# Designing a minibinder for the ribonuclease P protein component

The target is the ribonuclease P protein component from Alphaproteobacteria.

Target sequence: METLRKRAEFLAVSKGGRIGRRAFLIQGLARKGAAQSRVGYTVTKKTGNSVVRSRIKRRLRAVVAALDPKEVPTEADFVIVARQDALTAPFPKMIADLKSGLVQVLDPRTPRGPRRPQKRTSRSQSSKKQR

Starting binder: MSLEELAQLIKERIIENGDEGLYEAFMRTVTLFEEEYERLRKAKNLSKEKFEEEKKSIEKDYRPSLDYLFSEVKKLEQ

Folding the sequences together gives this model.
Amino acid sequence: METLRKRAEFLAVSKGGRIGRRAFLIQGLARKGAAQSRVGYTVTKKTGNSVVRSRIKRRLRAVVAALDPKEVPTEADFVIVARQDALTAPFPKMIADLKSGLVQVLDPRTPRGPRRPQKRTSRSQSSKKQR
Amino acid sequence: MSLEELAQLIKERIIENGDEGLYEAFMRTVTLFEEEYERLRKAKNLSKEKFEEEKKSIEKDYRPSLDYLFSEVKKLEQ
Repeated sequence: METLRKRAEFLAVSKGGRIGRRAFLIQGLARKGAAQSRVGYTVTKKTGNSVVRSRIKRRLRAVVAALDPKEVPTEADFVIVARQDALTAPFPKMIADLKSGLVQVLDPRTPRGPRRPQKRTSRSQSSKKQR
Repeated sequence: MSLEELAQLIKERIIENGDEGLYEAFMRTVTLFEEEYERLRKAKNLSKEKFEEEKKSIEKDYRPSLDYLFSEVKKLEQ
């Protein structure tokens, strides 16, 4: 699995599916015709200082590397957004959550973009799409 | 057991069991570990003390992934 590097690619994936897990949020976007799937990592200052963030990124890269390739969806881009628990969560738990989440995040029924609707008017109940 | 000794043991047992997926996951994990060491070796202006600190940190962060892969190898042998 290749590495996602460009800001525009991260932005595109952020508008795709979203699945929450204990240690991370998974974002995913199908890329029809892509030769290989790609993965990016977002580790914000909310997770800790630079030393903590570096260790979190290592752990997330290690979790992704340890996946059986048959369990990783093809023709998609993913972003793993770290949560504070990524530093200490048991490695087998992170593996299991990633395996299930990478598949589920591409399901068309999975919510996209922000989980709650942007507030634009009062109390109207509507099935507005979120992107 | 050193991280290198553990990795060699895992490799030998995966090869004995012939599992392609586990072998690829193992090799990707080792590649990441080796990339971190190479980055560290190429770092400029590190004291010997800081170099050893970073080396230990890298090893600490990769030990759980090797422990996980070892547990997966044991499942193959059941």

Every structure and change in binding here is predicted, not measured.

## Binder helix 2 and its neighbours

Q: Categorise E36->K by its predicted effect: affinity-enhancing, affinity-reducing or affinity-neutral?

A: Strongly affinity-reducing, by prediction. Binder E36, on helix 2, forms a salt bridge with target R58, whereas the lysine variant cannot be placed reliably on the target. A positive charge beside that arginine probably turns attraction into repulsion. The starting design remains the baseline, the design each variant is made from and compared with.

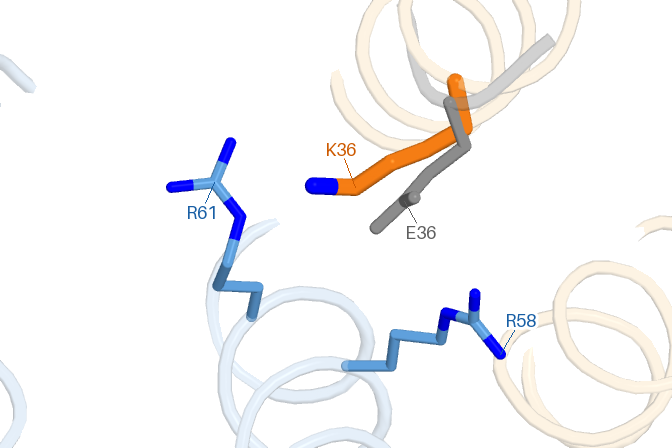
E36->K is overlaid on the baseline pose near target R58 and R61, with the old side chain gray, the new one orange and target residues blue. Each close-up shows one of several predicted models, with close polar atoms joined by dashes; the text goes by what most predictions agree on, which may be fewer bonds.

Q: Is the target expected to be bound less tightly after R28->F?

A: Yes, far less tightly in the model. Binder R28 lies against target A65 and hydrogen-bonds to the backbone of target A65 and L67. Phenylalanine cannot donate those bonds, which may explain why no dependable binding arrangement emerges. The baseline stays.

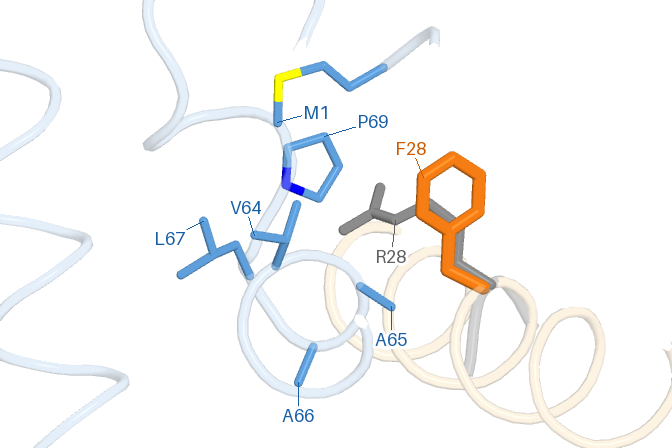
R28->F is overlaid on the baseline pose near target A65, L67 and P69.

Q: In your view, is T29->Y a predicted gain or loss for binding?

A: Seemingly a large loss. Binder T29 only grazes target A65 and A66, and tyrosine finds no lasting contact. Binder E24, A25 and Y68 also lose their packing on target P69, A66 and F91, respectively. The ring may be too bulky for this spot, and T29 stays.

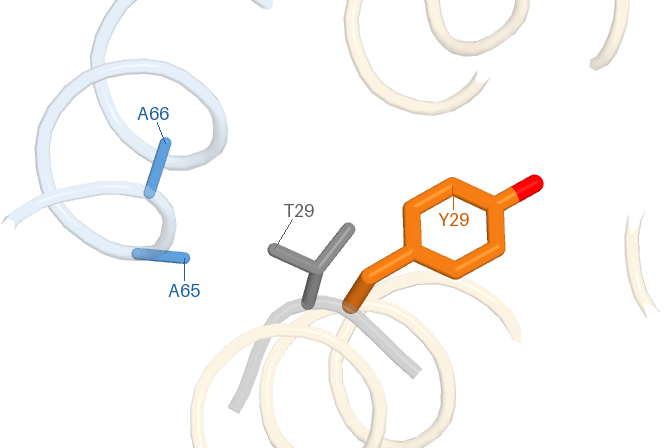
T29->Y is shown beside target A65 and A66.

Q: What happens to predicted binding when the binder carries T29->H/L32->F/E54->D/Y68->K?

A: It probably deteriorates sharply. In the baseline, binder T29 skims the target, L32 rests on target R61 and A65, binder E54 pairs with target R58, and binder Y68 covers target A66, F91 and I95. The variant has no trustworthy pose, so contacts cannot identify a culprit. None of the mutations is kept.

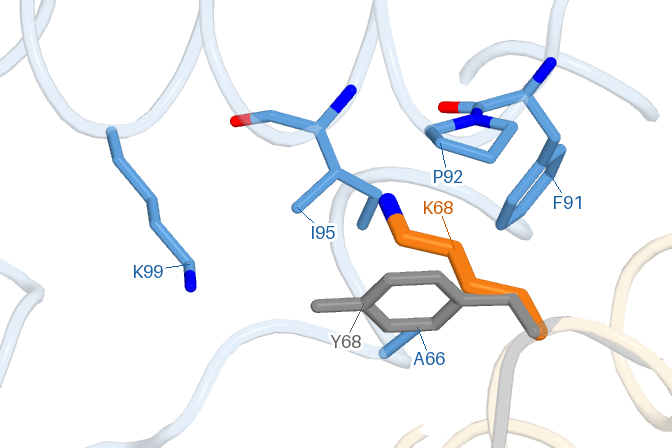
Y68->K is overlaid on the baseline pose near target A66, F91 and I95.

## Binder helix 3 near target F91

Q: Does P64->K undermine what the baseline is predicted to do well?

A: No, predicted binding keeps pace. Binder P64 sits against target F91. In a different pose, the lysine hydrogen-bonds to the backbone of target T88 and leans on target P90. This looks like an even trade, and the baseline is retained.

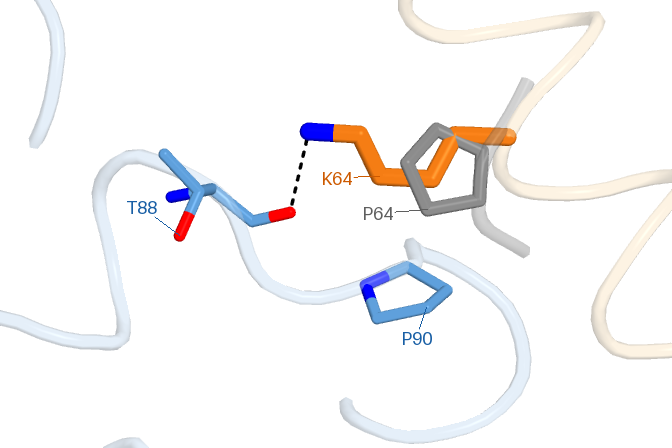
P64->K is shown near target T88 and P90, with the old binder overlaid on the new pose.

Q: Categorise L9->M/F26->L/S65->A/Y68->D: is it predicted to enhance affinity, reduce it or leave it alone?

A: It is predicted to reduce affinity greatly. Binder positions 9 and 26 make no stable target contact before or after, and position 65 still meets target F91 as alanine. Aspartate at binder position 68 reaches target I95 but gives up target A66 and F91. Replacing a ring with a charge on this nonpolar patch is the likeliest cause, though it is not isolated. The baseline stands.

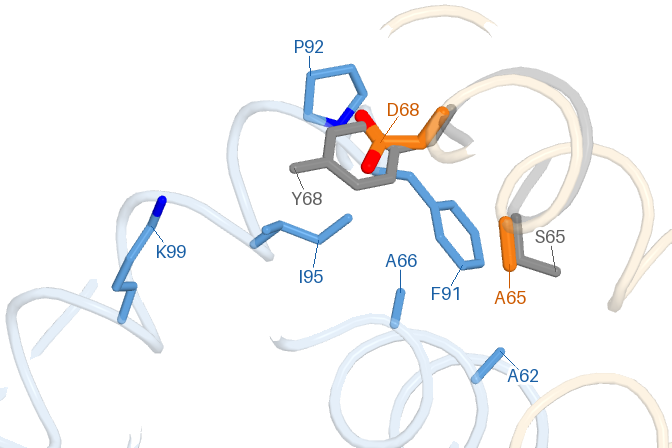
Y68->D and S65->A are shown with target A66, F91 and I95.

Q: Will the modelled target be bound less tightly after E36->M/Y62->L/P64->I/L69->V?

A: Yes, much less tightly, by prediction. The variant removes binder E36's salt bridge to target R58. It also replaces binder Y62, P64 and L69, which meet target A62, F91 and, faintly, A66. No convincing pose results, so the effects cannot be separated, and all are discarded.

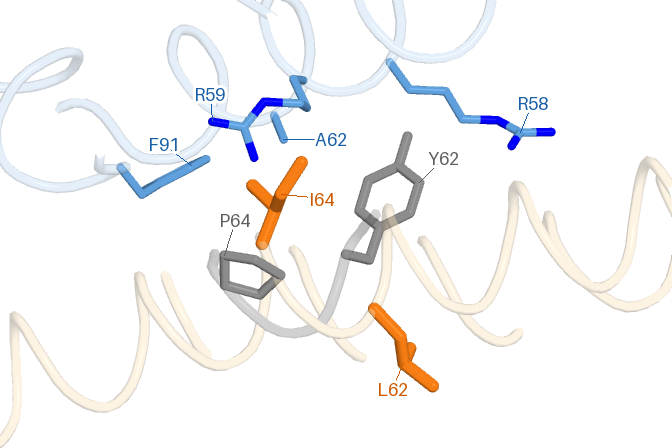
Y62->L and P64->I are overlaid on the baseline pose near target R58, R59, A62 and F91.

## Around target A62 and A66

Q: Would you call L32->F a gain or a loss for predicted binding?

A: Seemingly a gain. On helix 2, leucine touches target R61 and A65, while phenylalanine spreads across target R58, R61 and A62. A flat ring plausibly suits the long arginine side chains and the small alanine beside them.

Binder F33 now packs against target A62, and binder D61 gains packing and a salt bridge with target R59. In exchange, binder E35, Y62 and Y68 lose their contacts with target R61, A62 and F91, respectively. This variant becomes the baseline. The same mutation appeared in an earlier losing combination, so a poor group result can hide a useful change.

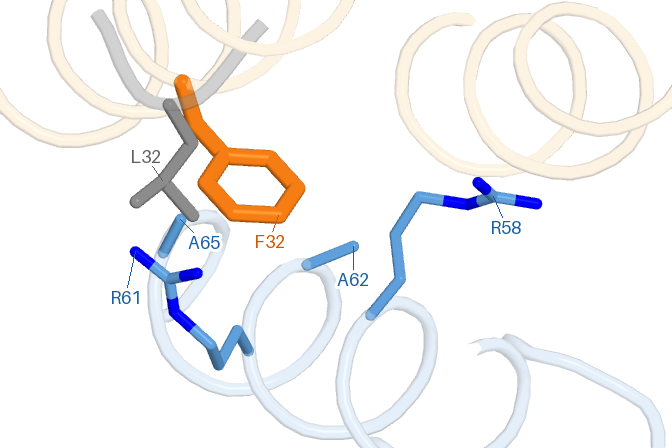
L32->F is shown with target R58, R61, A62 and A65.

Q: What happens to computed binding with E24->I/Y68->D/L69->F/E72->K?

A: It probably deteriorates a great deal. Binder position 24 keeps its contact with target P69, binder F69 settles against target A66, and binder position 72 stays marginal. Binder Y68 had packed on target A66 and I95 and hydrogen-bonded to target K99, whereas aspartate meets only target P92. Losing the tyrosine is again a suspect, without proof. The baseline is unchanged.

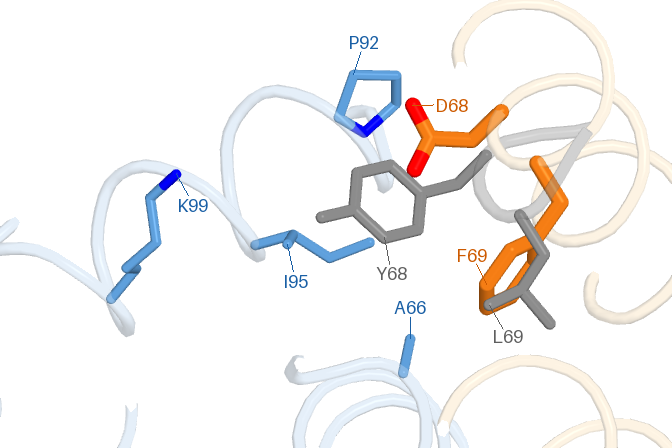
Y68->D and L69->F are shown with target A66, P92, I95 and K99.

Q: Does F33->N undermine the baseline's predicted hold on the target?

A: Yes, severely in the model. Binder F33 rests on target A62, but asparagine makes no persistent contact and the binder adopts another pose. The nonpolar ring probably helps seat helix 2 in a way a small polar amide cannot. F33 stays.

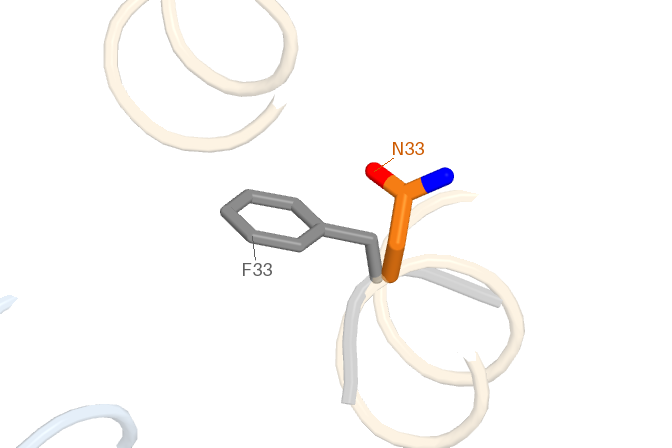
F33->N is shown with the old binder overlaid on the new pose and no target residue close enough to draw.

Q: Categorise S65->Q in the model: affinity-enhancing, affinity-reducing or affinity-neutral?

A: Affinity-reducing, as computed. Binder S65, on helix 3, only brushes target A62 and F91. Glutamine packs against both and hydrogen-bonds to the backbone of target A62. However, binder Y68 trades its contacts with target A66 and K99 for target P92. That rearrangement, or burying a polar group on a nonpolar surface, may outweigh the added contacts. The mutation is dropped.

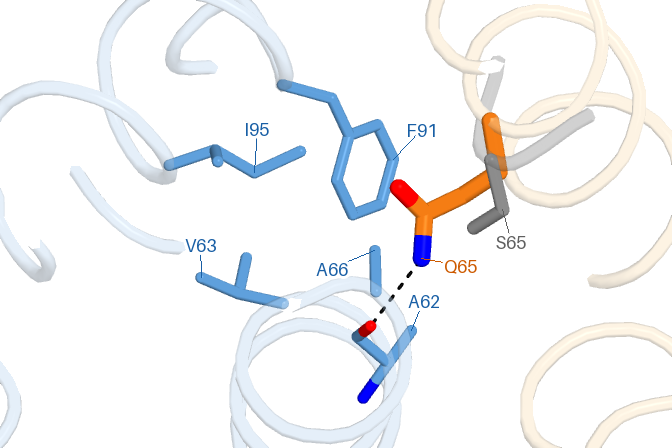
S65->Q is shown with target A62, A66 and F91.

## The target's arginine patch and the surrounding surface

Q: Should we expect the target to be bound less tightly after I58->D?

A: Yes, the prediction is far weaker binding. Binder I58, on helix 3, just reaches target R58, and aspartate forms a salt bridge with it. But binder E36 loses its salt bridge to that arginine, and binder S57 loses its hydrogen bond to it. The new acid may compete with existing partners while removing nonpolar bulk. I58 stays.

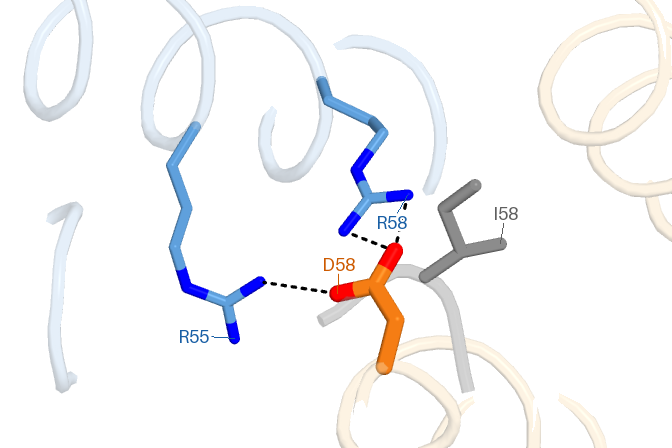
I58->D is shown with target R55 and R58.

Q: In your view, is E24->I/R39->K/S65->L/L69->F a predicted gain or loss?

A: Seemingly a gain in predicted binding. Binder L65 packs against target F91 and binder F69 against target A66, where their predecessors made only glancing contact. Binder I24 keeps the contact with target P69. Binder K39 still sits near a like charge, target R61 instead of R58.

Binder E54 gains a salt bridge with target R55, and binder Y68 moves from target A66 to P92. Binder P64 leaves target F91, and binder E36 loses its bridge to target R58. Fuller nonpolar packing along helix 3 is a reasonable explanation, but no mutation can be credited alone. All are carried into the new baseline.

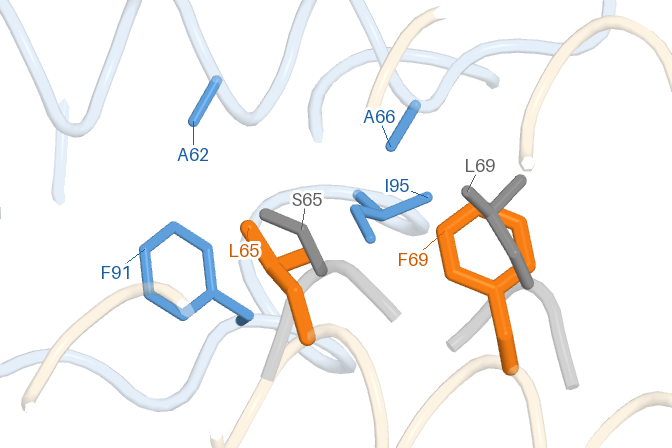
S65->L and L69->F are shown with target A62, A66, F91 and I95.

Q: What happens to modelled binding when the binder carries S71->N?

A: It probably stays level. Neither serine nor asparagine at this helix 3 position holds a contact with the target, so the polar swap presumably matters little. The baseline keeps S71.

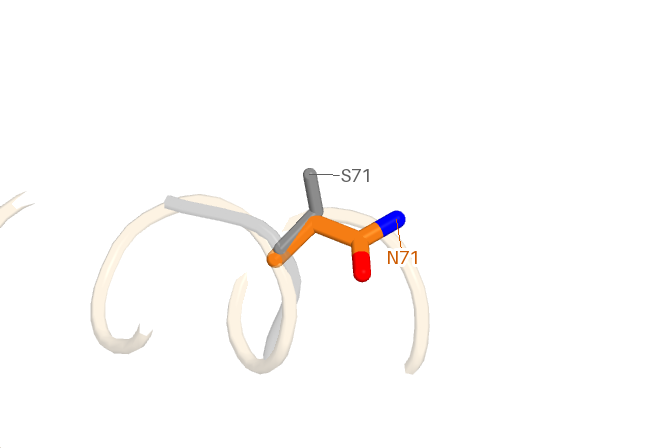
S71->N is shown with no target residue close enough to draw.

Q: Does E54->Y undermine what the baseline does well in the model?

A: No, it is predicted to keep pace. Binder E54's salt bridge with target R55 disappears, and tyrosine finds no regular partner. Binder D61 takes up a bridge to that arginine, which may compensate. The baseline keeps E54.

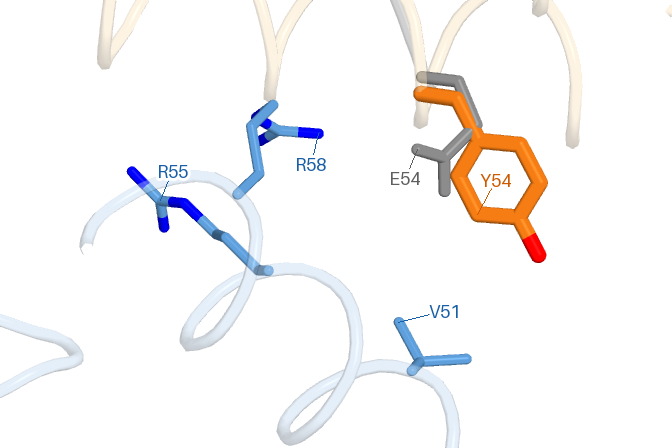
E54->Y is shown with target V51, R55 and R58.

Q: Categorise F32->A/E36->I/E53->L/E54->Q: is its expected effect affinity-enhancing, affinity-reducing or affinity-neutral?

A: Affinity-reducing, by prediction. Alanine loses binder F32's packing on target R58, R61 and A62. Binder I36 still touches target R58 but lacks the glutamate's bridge to target R61. Binder L53 and Q54 lose, respectively, a faint contact and a salt bridge with target R55, and binder S57 stops hydrogen-bonding to it.

Binder R28 gains hydrogen bonds to the backbone of target A65 and L67, and binder D61 pairs with target R55, apparently without repaying the lost ring and acids. The baseline stays.

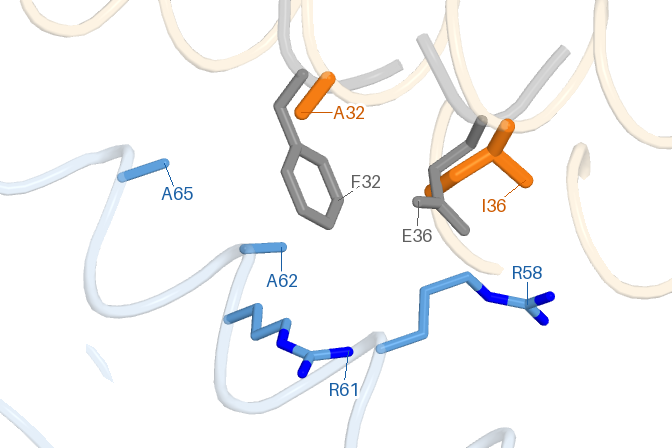
F32->A and E36->I are shown with target R58, R61, A62 and A65.

Q: Is the target predicted to be bound less tightly after E16->A/F32->L/N45->G/Y68->D?

A: Yes, far less tightly in the model. Binder positions 16 and 45 have no lasting target contact either way. Binder L32 meets target A62 and A65 but misses the arginines. Aspartate at binder position 68 leaves target I95 and lies against target P90, F91 and P92, hydrogen-bonding to the F91 backbone.

The pose shifts, and binder I24 and F33 come away from target P69 and A62. New salt bridges from binder E36 and D61 seemingly cannot make up for the missing rings, though individual effects are unresolved. The variant is set aside.

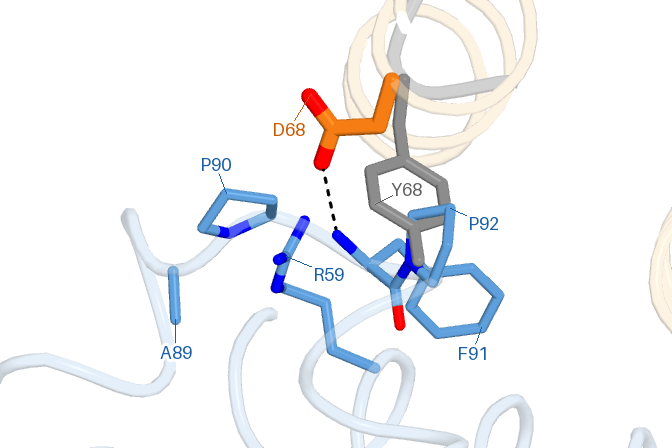
Y68->D is shown near target P90, F91 and P92, with the old binder overlaid on the new pose.

## The whole interface

The best design carries E24->I/L32->F/R39->K/S65->L/L69->F. It is predicted to bind far better than the start, with a confidently modelled interface.

Final sequence: MSLEELAQLIKERIIENGDEGLYIAFMRTVTFFEEEYEKLRKAKNLSKEKFEEEKKSIEKDYRPLLDYFFSEVKKLEQ

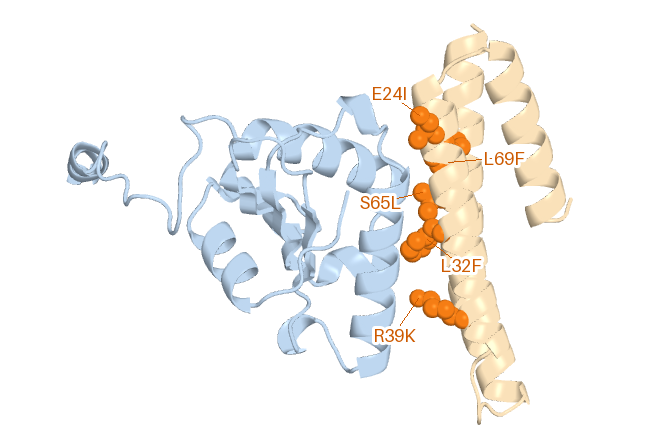
The final complex shows the target in pale blue and the binder in pale orange, with side chains that differ from the start as orange spheres.

On binder helix 2, the predictions favor phenylalanines at 32 and 33, covering target A62 and the neighbouring arginines, and arginine at 28 beside target A65. Each is supported by a single-mutation variant. On helix 3 they favor large nonpolar or aromatic side chains, binder L65, Y68 and F69, against target F91, P92, I95 and A66, although that evidence comes only from combined mutations.

For the target's positive patch, the predictions favor well-placed acidic and polar partners: binder E36 for target R61, binder D61 for target R58 and R59, and binder S57 for target R55 and R58. Binder positions 54, 64 and 71 each tolerate the mutation tried there alone.

They disfavor lysine at binder position 36, a bulky ring at 28 or 29, a polar amide at 33 or 65, and an acid at 58. Every variant with a charge in place of binder Y68 also fares far worse. An added hydrogen bond or salt bridge is best weighed against the contacts it displaces.